# Fitting a minibinder to a bacterial SOUL heme-binding protein

The starting design is a helical minibinder of 63 residues that rests against its target, a bacterial SOUL heme-binding protein, mainly through helices 1 and 3. All structures and binding effects described here are computed, and none is measured.

Target sequence: MLLIVNVYLYLYMKYTIFLLLPWLLMAQTEEQTYEVLQTKSDFEIRYYPPVMMAAYVSNSNNSSGFRSLFRYISGSNQSQTKIAMTTPVHMEKQEQGSSMAFVLPKKFDPKTTPLPSDSQVKVYEAKGGYYASMRYSGYTNEAKEKNYTKLLKTSLEKEGIEIAGQPKVFVYNSPFNFVNRRNEISFPIVWKE

Starting design: MDETLAFTLFILRSNPDILKGMSVKEFRALVEDMRKEAKESPNKERLDRQIDEVEEEYYRLKR

The two are predicted to dock like this:
């Protein structure tokens, strides 16, 4: 009698944990926060609050930066602190190369963020700013990025929205969204309340 | 931590363009770092398998 009850309690706990596991993974897998200010037919106007970033500085082409950023969050920093990876990964295309940045968990600020040990990694607080963002699915590639950059630029022109800088690609693709991959093209914009 | 490496491996598996953007030299150095990180984990065997999958995909993309 007592042994059978203990087995049912154990199985109940296992199934309860299984049902909660995706939720726990979502709670541990942080996404960069933003506020949706307006929803248009094919893009959103967003405010991104200040956030700590780790960015790879490239002189043009000798590395993607992924390894350097991975080493930084894995404890290759002056505090030897392991930092959780978040989404999105920020990618920026430039004429001479590209840049990559990881968004650090929101619990970090300029005082608490580990300093890099690698001179090619810069840690800084990105200022709050306004963005227009267009989501697309599937794998990202150069052709899609170019196409969606053009589409978003055209839509912003139609709406009379002034672009304030170069576009970024946001790459999400978390364990919870692997069926519907999420990528975004995003422009900083001039926005007044 | 184990969560950091596992999620990093998932990001790499899910984004072929990140993999394609790495030189062979950078990728091999990354794999060495990831295996060192996995060695300290109670989930070493699973993490090593996930690293193997990323390696297979990388060389498939580079051919």
């Amino acid at each position: 009698m007592l042994l059978i009850v203990n087995v049912y309690l154990y199985l109940y706990m296992k199934y309860t944990i299984f049902l909660l596991l995706p939720w726990l993974l979502m709670a541990q897998t942080e996404e960069q926060t933003y506020e949706v200010l307006q929803t248009k037919s094919d893009f959103e106007i967003r405010y991104y609050p200040p956030v700590m970033m780790a960015a790879y500085v490239s002189n043009s082409n000798n590395s993607s930066g992924f390894r350097s950023l991975f080493r930084y969050i894995s404890g290759s920093n002056q505090s030897q602190t392991k930092i959780a990876m978040t989404t999105p990964v920020h990618m920026e295309k430039q004429e001479q190369g590209s840049s990559m940045a990881f968004v650090l968990p929101k619990k970090f600020d300029p005082k608490t963020t580990p300093l890099p040990s690698d001179s090619q990694v810069k840690v800084y607080e990105a200022k709050g700013g306004y963005y227009a963002s267009m989501r697309y699915s599937g794998y990202t590639n150069e052709a899609k990025e170019k196409n969606y950059t053009k589409l978003l630029k055209t839509s912003l022109e139609k709406e009379g929205i002034e672009i304030a800088g170069q576009p970024k690609v946001f790459v999400y693709n978390s364990p919870f969204n692997f069926v519907n991959r999420r990528n975004e093209i995003s422009f900083p914009i001039v926005w007044k309340e | 931590m184990d969560e950091t490496l596992a999620f990093t491996l998932f990001i790499l598996r899910s984004n072929p363009d990140i993999l394609k953007g790495m030189s062979v030299k950078e990728f091999r150095a990354l794999v060495e770092d990831m295996r060192k990180e996995a060695k300290e984990s109670p989930n070493k065997e699973r993490l090593d398998r996930q690293i193997d999958e990323v390696e297979e995909e990388y060389y498939r993309l580079k051919r």

Binder helix 1 lies across target Phe66, Phe70 and Met85, while helix 2 reaches target Tyr139 and Asn141. Helix 3 shares the two phenylalanines and forms salt bridges with target Arg67, Arg71 and Lys82. Each round swaps binder residues in the working design, the best one so far, and is judged against it.

## Helix 3 and the surrounding contacts

Round 1. How do Ile11 to Met, Glu26 to Tyr, Ala29 to Tyr and Glu37 to Gln rate as a change to binding?

Result: Very harmful, the prediction says, so they are dropped. Beforehand, Ile11 touches target Met85, Glu26 hydrogen-bonds to target Ser63 and Ser64, Ala29 meets target Arg67, and Glu37 pairs with target Lys82. The variant cannot be placed reliably. Two tyrosines may crowd the serine loop, but no swap is tested alone.

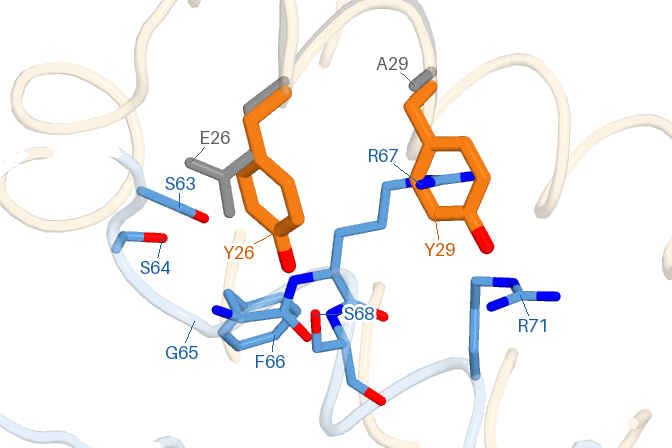
Glu26 to Tyr and Ala29 to Tyr, overlaid on the earlier pose near target Ser63, Ser64 and Arg67, with old side chains gray, new ones orange and target residues blue. The close-ups each come from a single predicted structure, whose polar contacts are dashed; the discussion ignores those that don't recur across predictions.

Round 2. True or false: with Ile11 to Tyr, Ile18 to Lys, Leu30 to Ile and Glu37 to Arg, the binder holds less tightly than the working design?

Result: True, predicted binding is far weaker, and the swaps are discarded. Ile18 and Leu30 originally lean on target Phe66. No dependable new structure emerges, but lysine beside that ring and arginine near target Lys82 could both be unwelcome charges.

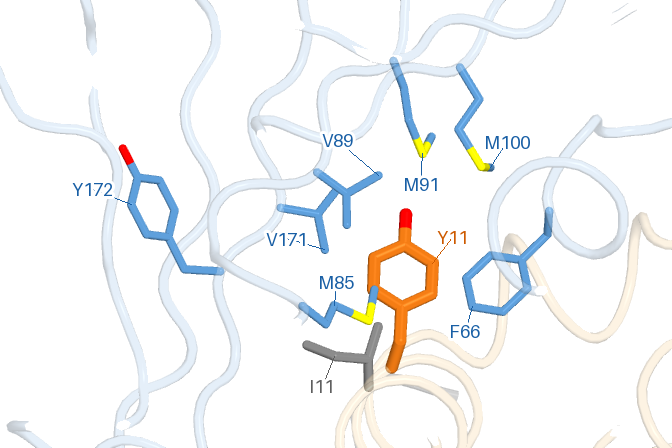
Ile11 to Tyr, overlaid on the earlier pose near target Phe66, Met85 and Val89.

Round 3. Do Asn15 to Ser, Gly21 to Leu, Met22 to Leu and Leu30 to Asp leave the binder holding the target better or worse than the working design?

Result: Much worse in the model, so the working design stands. There, Asn15 hydrogen-bonds to target Asn173, Met22 touches target Phe66, and Leu30 covers target Phe66 and Phe70. The variant's placement is uncertain, though burying aspartate against those rings would plausibly be costly.

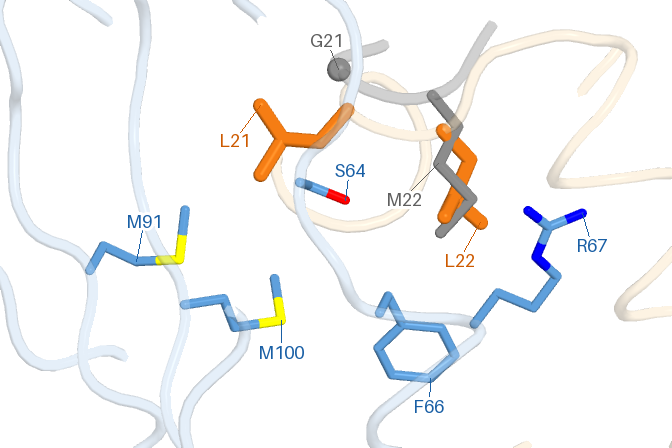
Gly21 to Leu and Met22 to Leu near target Ser64, Phe66 and Met91.

Round 4. How do Phe10 to Tyr and Glu26 to Tyr rate?

Result: Strongly harmful by prediction, and neither is kept. Phe10 starts against target Ser174 and Pro175, and the variant has no clear docking position. Tyrosine probably cannot reproduce the hydrogen bonds of Glu26's carboxylate, although the added hydroxyl at position 10 may also matter.

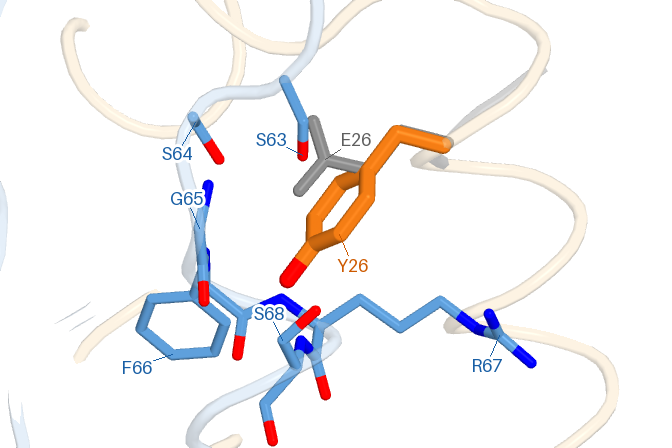
Glu26 to Tyr, overlaid on the earlier pose near target Ser63, Ser64 and Arg67.

Round 5. True or false: Glu3 to His, Phe7 to Ile, Asp33 to Trp and Met34 to Asp loosen binding?

Result: True, computed binding falls sharply, and the set is rejected. The swaps remove Phe7's ring from target Met85 and Pro175, Asp33's charge from target Arg67 and Arg71, and Met34's nonpolar chain from target Phe70. Without a trustworthy new structure, any of these could be responsible.

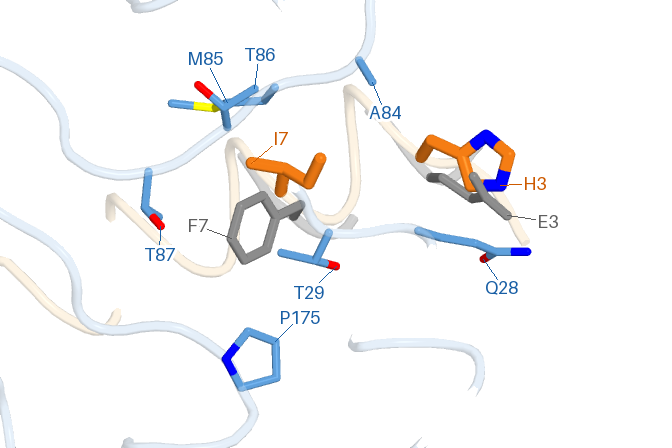
Phe7 to Ile and Glu3 to His, overlaid on the earlier pose near target Gln28, Met85 and Pro175.

Round 6. Is binding better or worse with Glu26 to Val and Glu37 to Phe?

Result: Worse, as modelled, so both are dropped. Val26 touches target Ser64 but loses glutamate's hydrogen bonds. Phe37 trades the salt bridge for contact with target Phe70 and Ser74, and binder Thr4 loses its hydrogen bond to target Ile83. The added packing apparently fails to repay these polar losses.

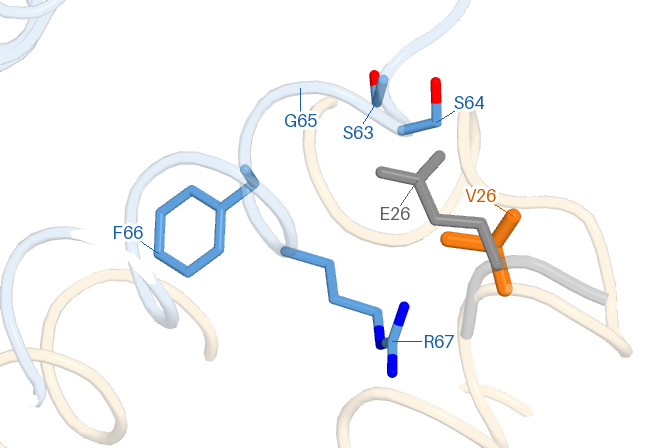
Glu26 to Val beside target Ser63, Ser64 and Arg67.

## Helix 2 and the flanking helices

Round 7. How do Asp17 to Leu and Gly21 to Tyr rate?

Result: Harmful to predicted binding, and the working design stays. Both new side chains reach target Met91. However, Asp17's hydrogen bond to the backbone of target Asn141 disappears, as does binder Asn15's bond to target Asn173, which may outweigh that gain.

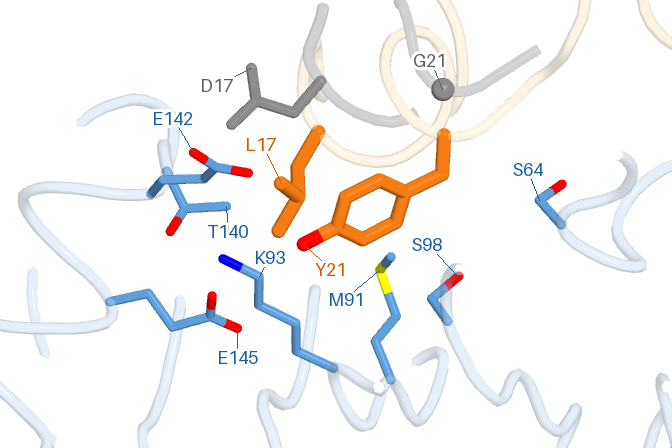
Asp17 to Leu and Gly21 to Tyr near target Met91 and Thr140.

Round 8. True or false: Met1 to Glu, Thr8 to Val, Ser14 to Glu and Pro16 to Tyr weaken binding?

Result: True, weaker binding is expected, so none is retained. Glu1 and Val8 keep their predecessors' partners, and Glu14 forms a salt bridge with target Arg181. Yet Tyr16 only grazes target Tyr139, where proline sits snugly, and hydrogen bonds to target Ile83 and Asn141 vanish. These losses may tip the balance.

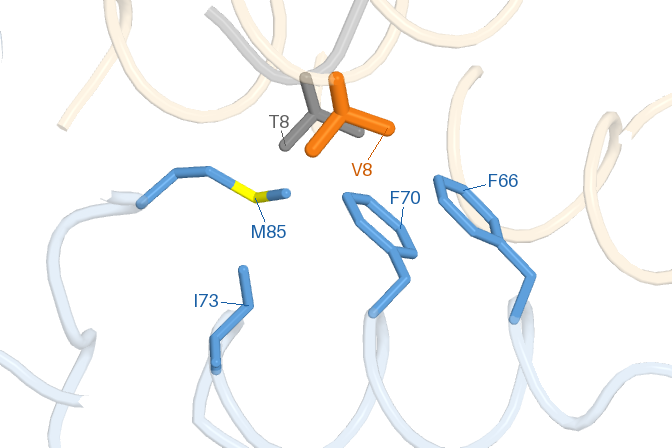
Thr8 to Val among target Phe66, Phe70 and Met85.

Round 9. With Ala29 to Gln and Met34 to Val, does the binder hold the target better or worse than the working design?

Result: Far worse by computation, and both are set aside. The positions still touch target Arg67 and Phe70, respectively. Elsewhere, binder Ile11 moves from target Met85 to Phe66, and binder Thr4 loses its hydrogen bond. The contacts do not explain so large a drop.

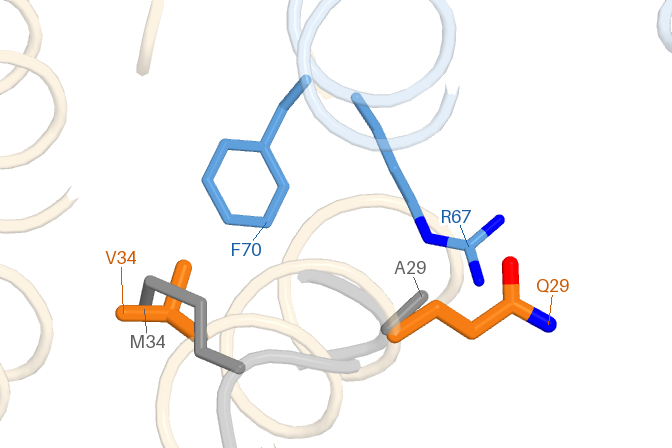
Ala29 to Gln and Met34 to Val beside target Arg67 and Phe70.

Round 10. How do Glu3 to Met and Asp33 to Leu rate?

Result: Very harmful in the prediction, so neither carries forward, and no reliable complex emerges. Glu3 only brushes target Gln28, whereas Asp33 bridges target Arg67 and Arg71. Leucine cannot pair with arginine, making that loss the likelier cause.

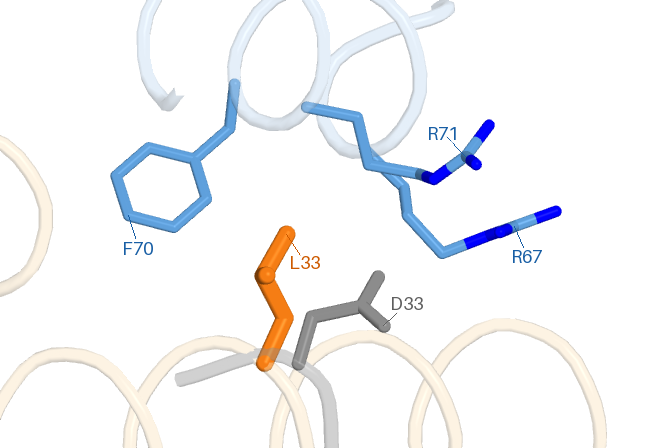
Asp33 to Leu near target Arg67, Phe70 and Arg71.

Round 11. True or false: the variant with Thr8 to Ser and Glu37 to Val binds less tightly?

Result: False, it is predicted to bind more tightly and becomes the working design. Ser8 keeps target Phe66 and Phe70 but leaves Met85. Val37 exchanges the salt bridge to target Lys82 for contact with Phe70. A compact nonpolar group may suit that ring, though neither swap can be credited separately.

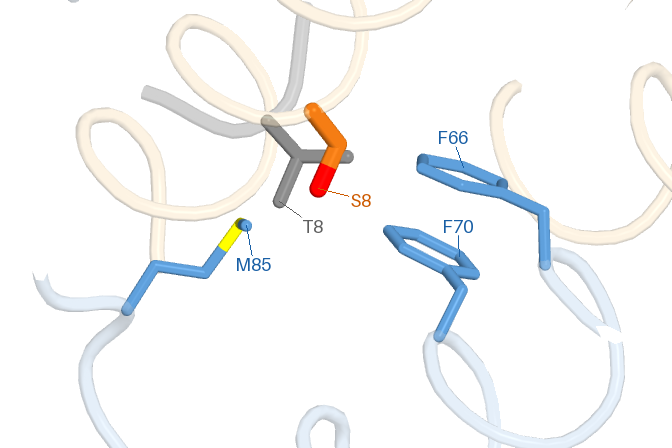
Thr8 to Ser among target Phe66, Phe70 and Met85.

Round 12. Is binding better or worse after Asp17 to Pro and Ile18 to His?

Result: Worse, the model suggests, so both are dropped. Proline removes a like charge near target Glu145 but finds no lasting partner. Ile18 now touches target Phe66, Met91 and Met100, of which His18 keeps only Met100. Binder Met22 also leaves target Phe66, so thinner nonpolar packing is a plausible cause.

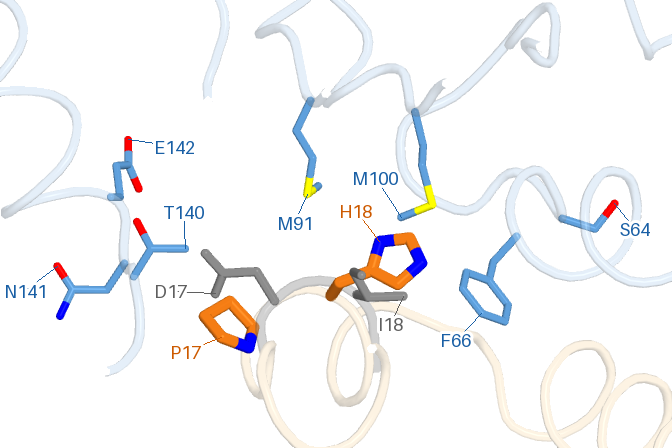
Ile18 to His and Asp17 to Pro near target Phe66, Met100 and Asn141.

Round 13. How do Leu12 to Val, Asp17 to Leu, Glu26 to Tyr and Asp33 to Asn rate?

Result: Severely harmful to computed binding, leaving the working design unchanged. The variant's position is unresolved. Valine shortens a side chain that touches target Phe66, and tyrosine replaces a hydrogen-bond partner of target Ser63. Asparagine keeps aspartate's shape but lacks the charge that target Arg67 and Arg71 probably favor.

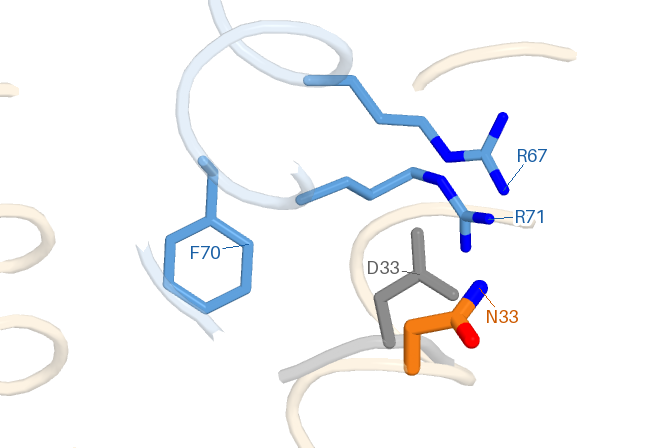
Asp33 to Asn, overlaid on the earlier pose near target Arg67, Phe70 and Arg71.

## Helix 1 and its neighbors

Round 14. True or false: Ala6 to Leu, Ile11 to Phe, Arg13 to Met and Ser14 to Gln loosen binding?

Result: False, modelled binding tightens, and all four join the working design. The binder shifts on the target. Where Ile11 touches target Phe66 and Val89, Phe11 also reaches Met85, Val171 and Asn173, suggesting a better-filled pocket. Gln14 replaces serine's glancing contacts, resting on target Arg181 and hydrogen-bonding to it through the binder backbone. Leu6 and Met13 make little contact, but individual contributions remain unknown.

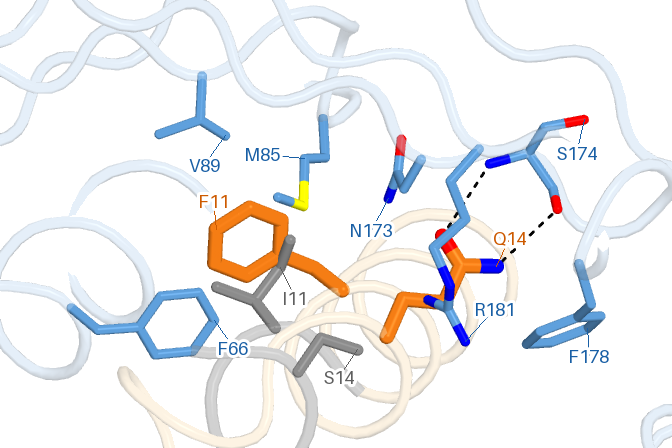
Ile11 to Phe and Ser14 to Gln near target Phe66, Met85, Asn173 and Arg181.

Round 15. Do Phe7 to Gln and Gln50 to Met leave the binder gripping the target better or worse than the working design?

Result: Better, by prediction, and both are kept. Gln7 gives up target Pro175 but stays against Thr29 and Met85, adding hydrogen bonds to the target backbone at Gln28 and Met85 that a phenyl ring cannot make. On helix 4, Met50 reaches target Trp23, whereas glutamine has no steady partner. Either gain could explain the result.

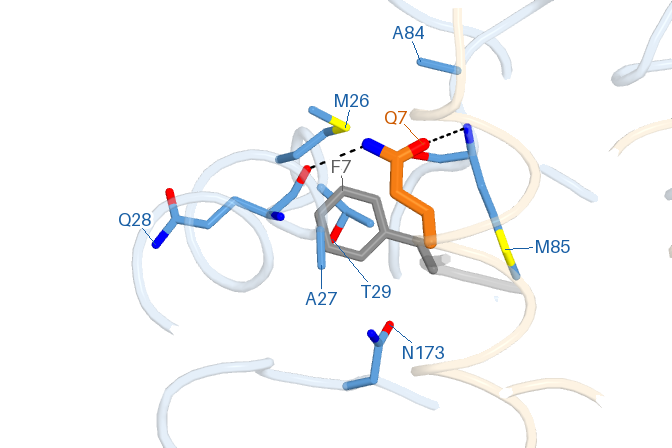
Phe7 to Gln near target Ala27, Gln28, Thr29 and Met85.

Round 16. How do Glu3 to Met, Leu6 to Ala, Phe10 to Met and Arg46 to Glu rate?

Result: Neutral, most likely, with predicted binding about equal, so the working design stays. Positions 6 and 46 leave target Trp23, and position 10 leaves target Pro175 and Phe178. Met3, Ala6 and Met10 gather on target Leu25, while binder Asp2 pairs with target Lys82. Gains and losses appear to cancel.

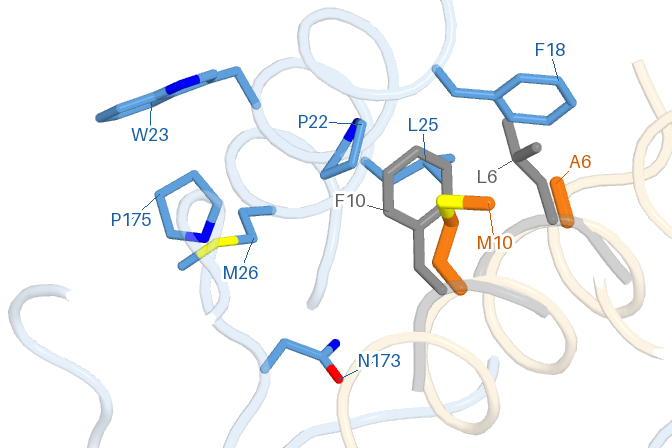
Phe10 to Met and Leu6 to Ala near target Pro22, Trp23 and Leu25.

## The whole interface

The best design combines the swaps of rounds 11, 14 and 15 and is predicted to bind far better than the start.

Final design: MDETLLQSLFFLMQNPDILKGMSVKEFRALVEDMRKVAKESPNKERLDRMIDEVEEEYYRLKR

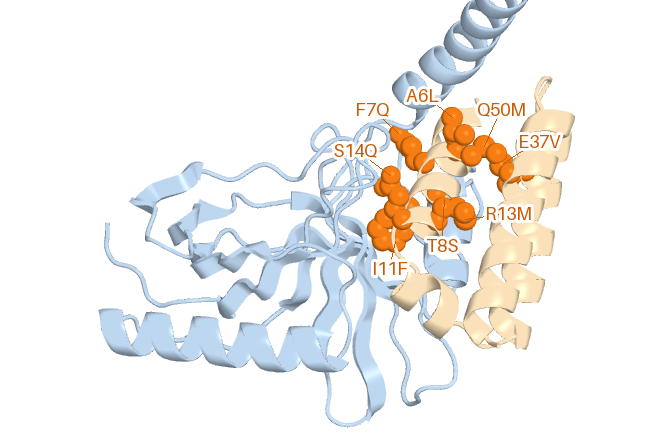
The final complex, with the target pale blue, the binder pale orange and side chains that differ from the start as orange spheres.

What does this target want from a binder? The predictions favor nonpolar cover for target Phe66 and Phe70, supplied by binder Leu5, Phe11, Leu12, Met22, Leu30, Met34 and Val37. They favor acidic side chains at binder positions 26 and 33, facing the target's serine loop and arginine pair. They also favor a small side chain at position 8, hydrogen bonds from Gln7 and Gln14 to the target backbone, and Met50 against target Trp23, although packing near that tryptophan seems adaptable.

Because swaps always come in groups, these preferences are inferences. On that footing, the predictions advise against replacing binder Glu26 or Asp33, putting charged or polar residues at positions 18, 30 or 34, and trading hydrogen bonds for extra bulk at the rim.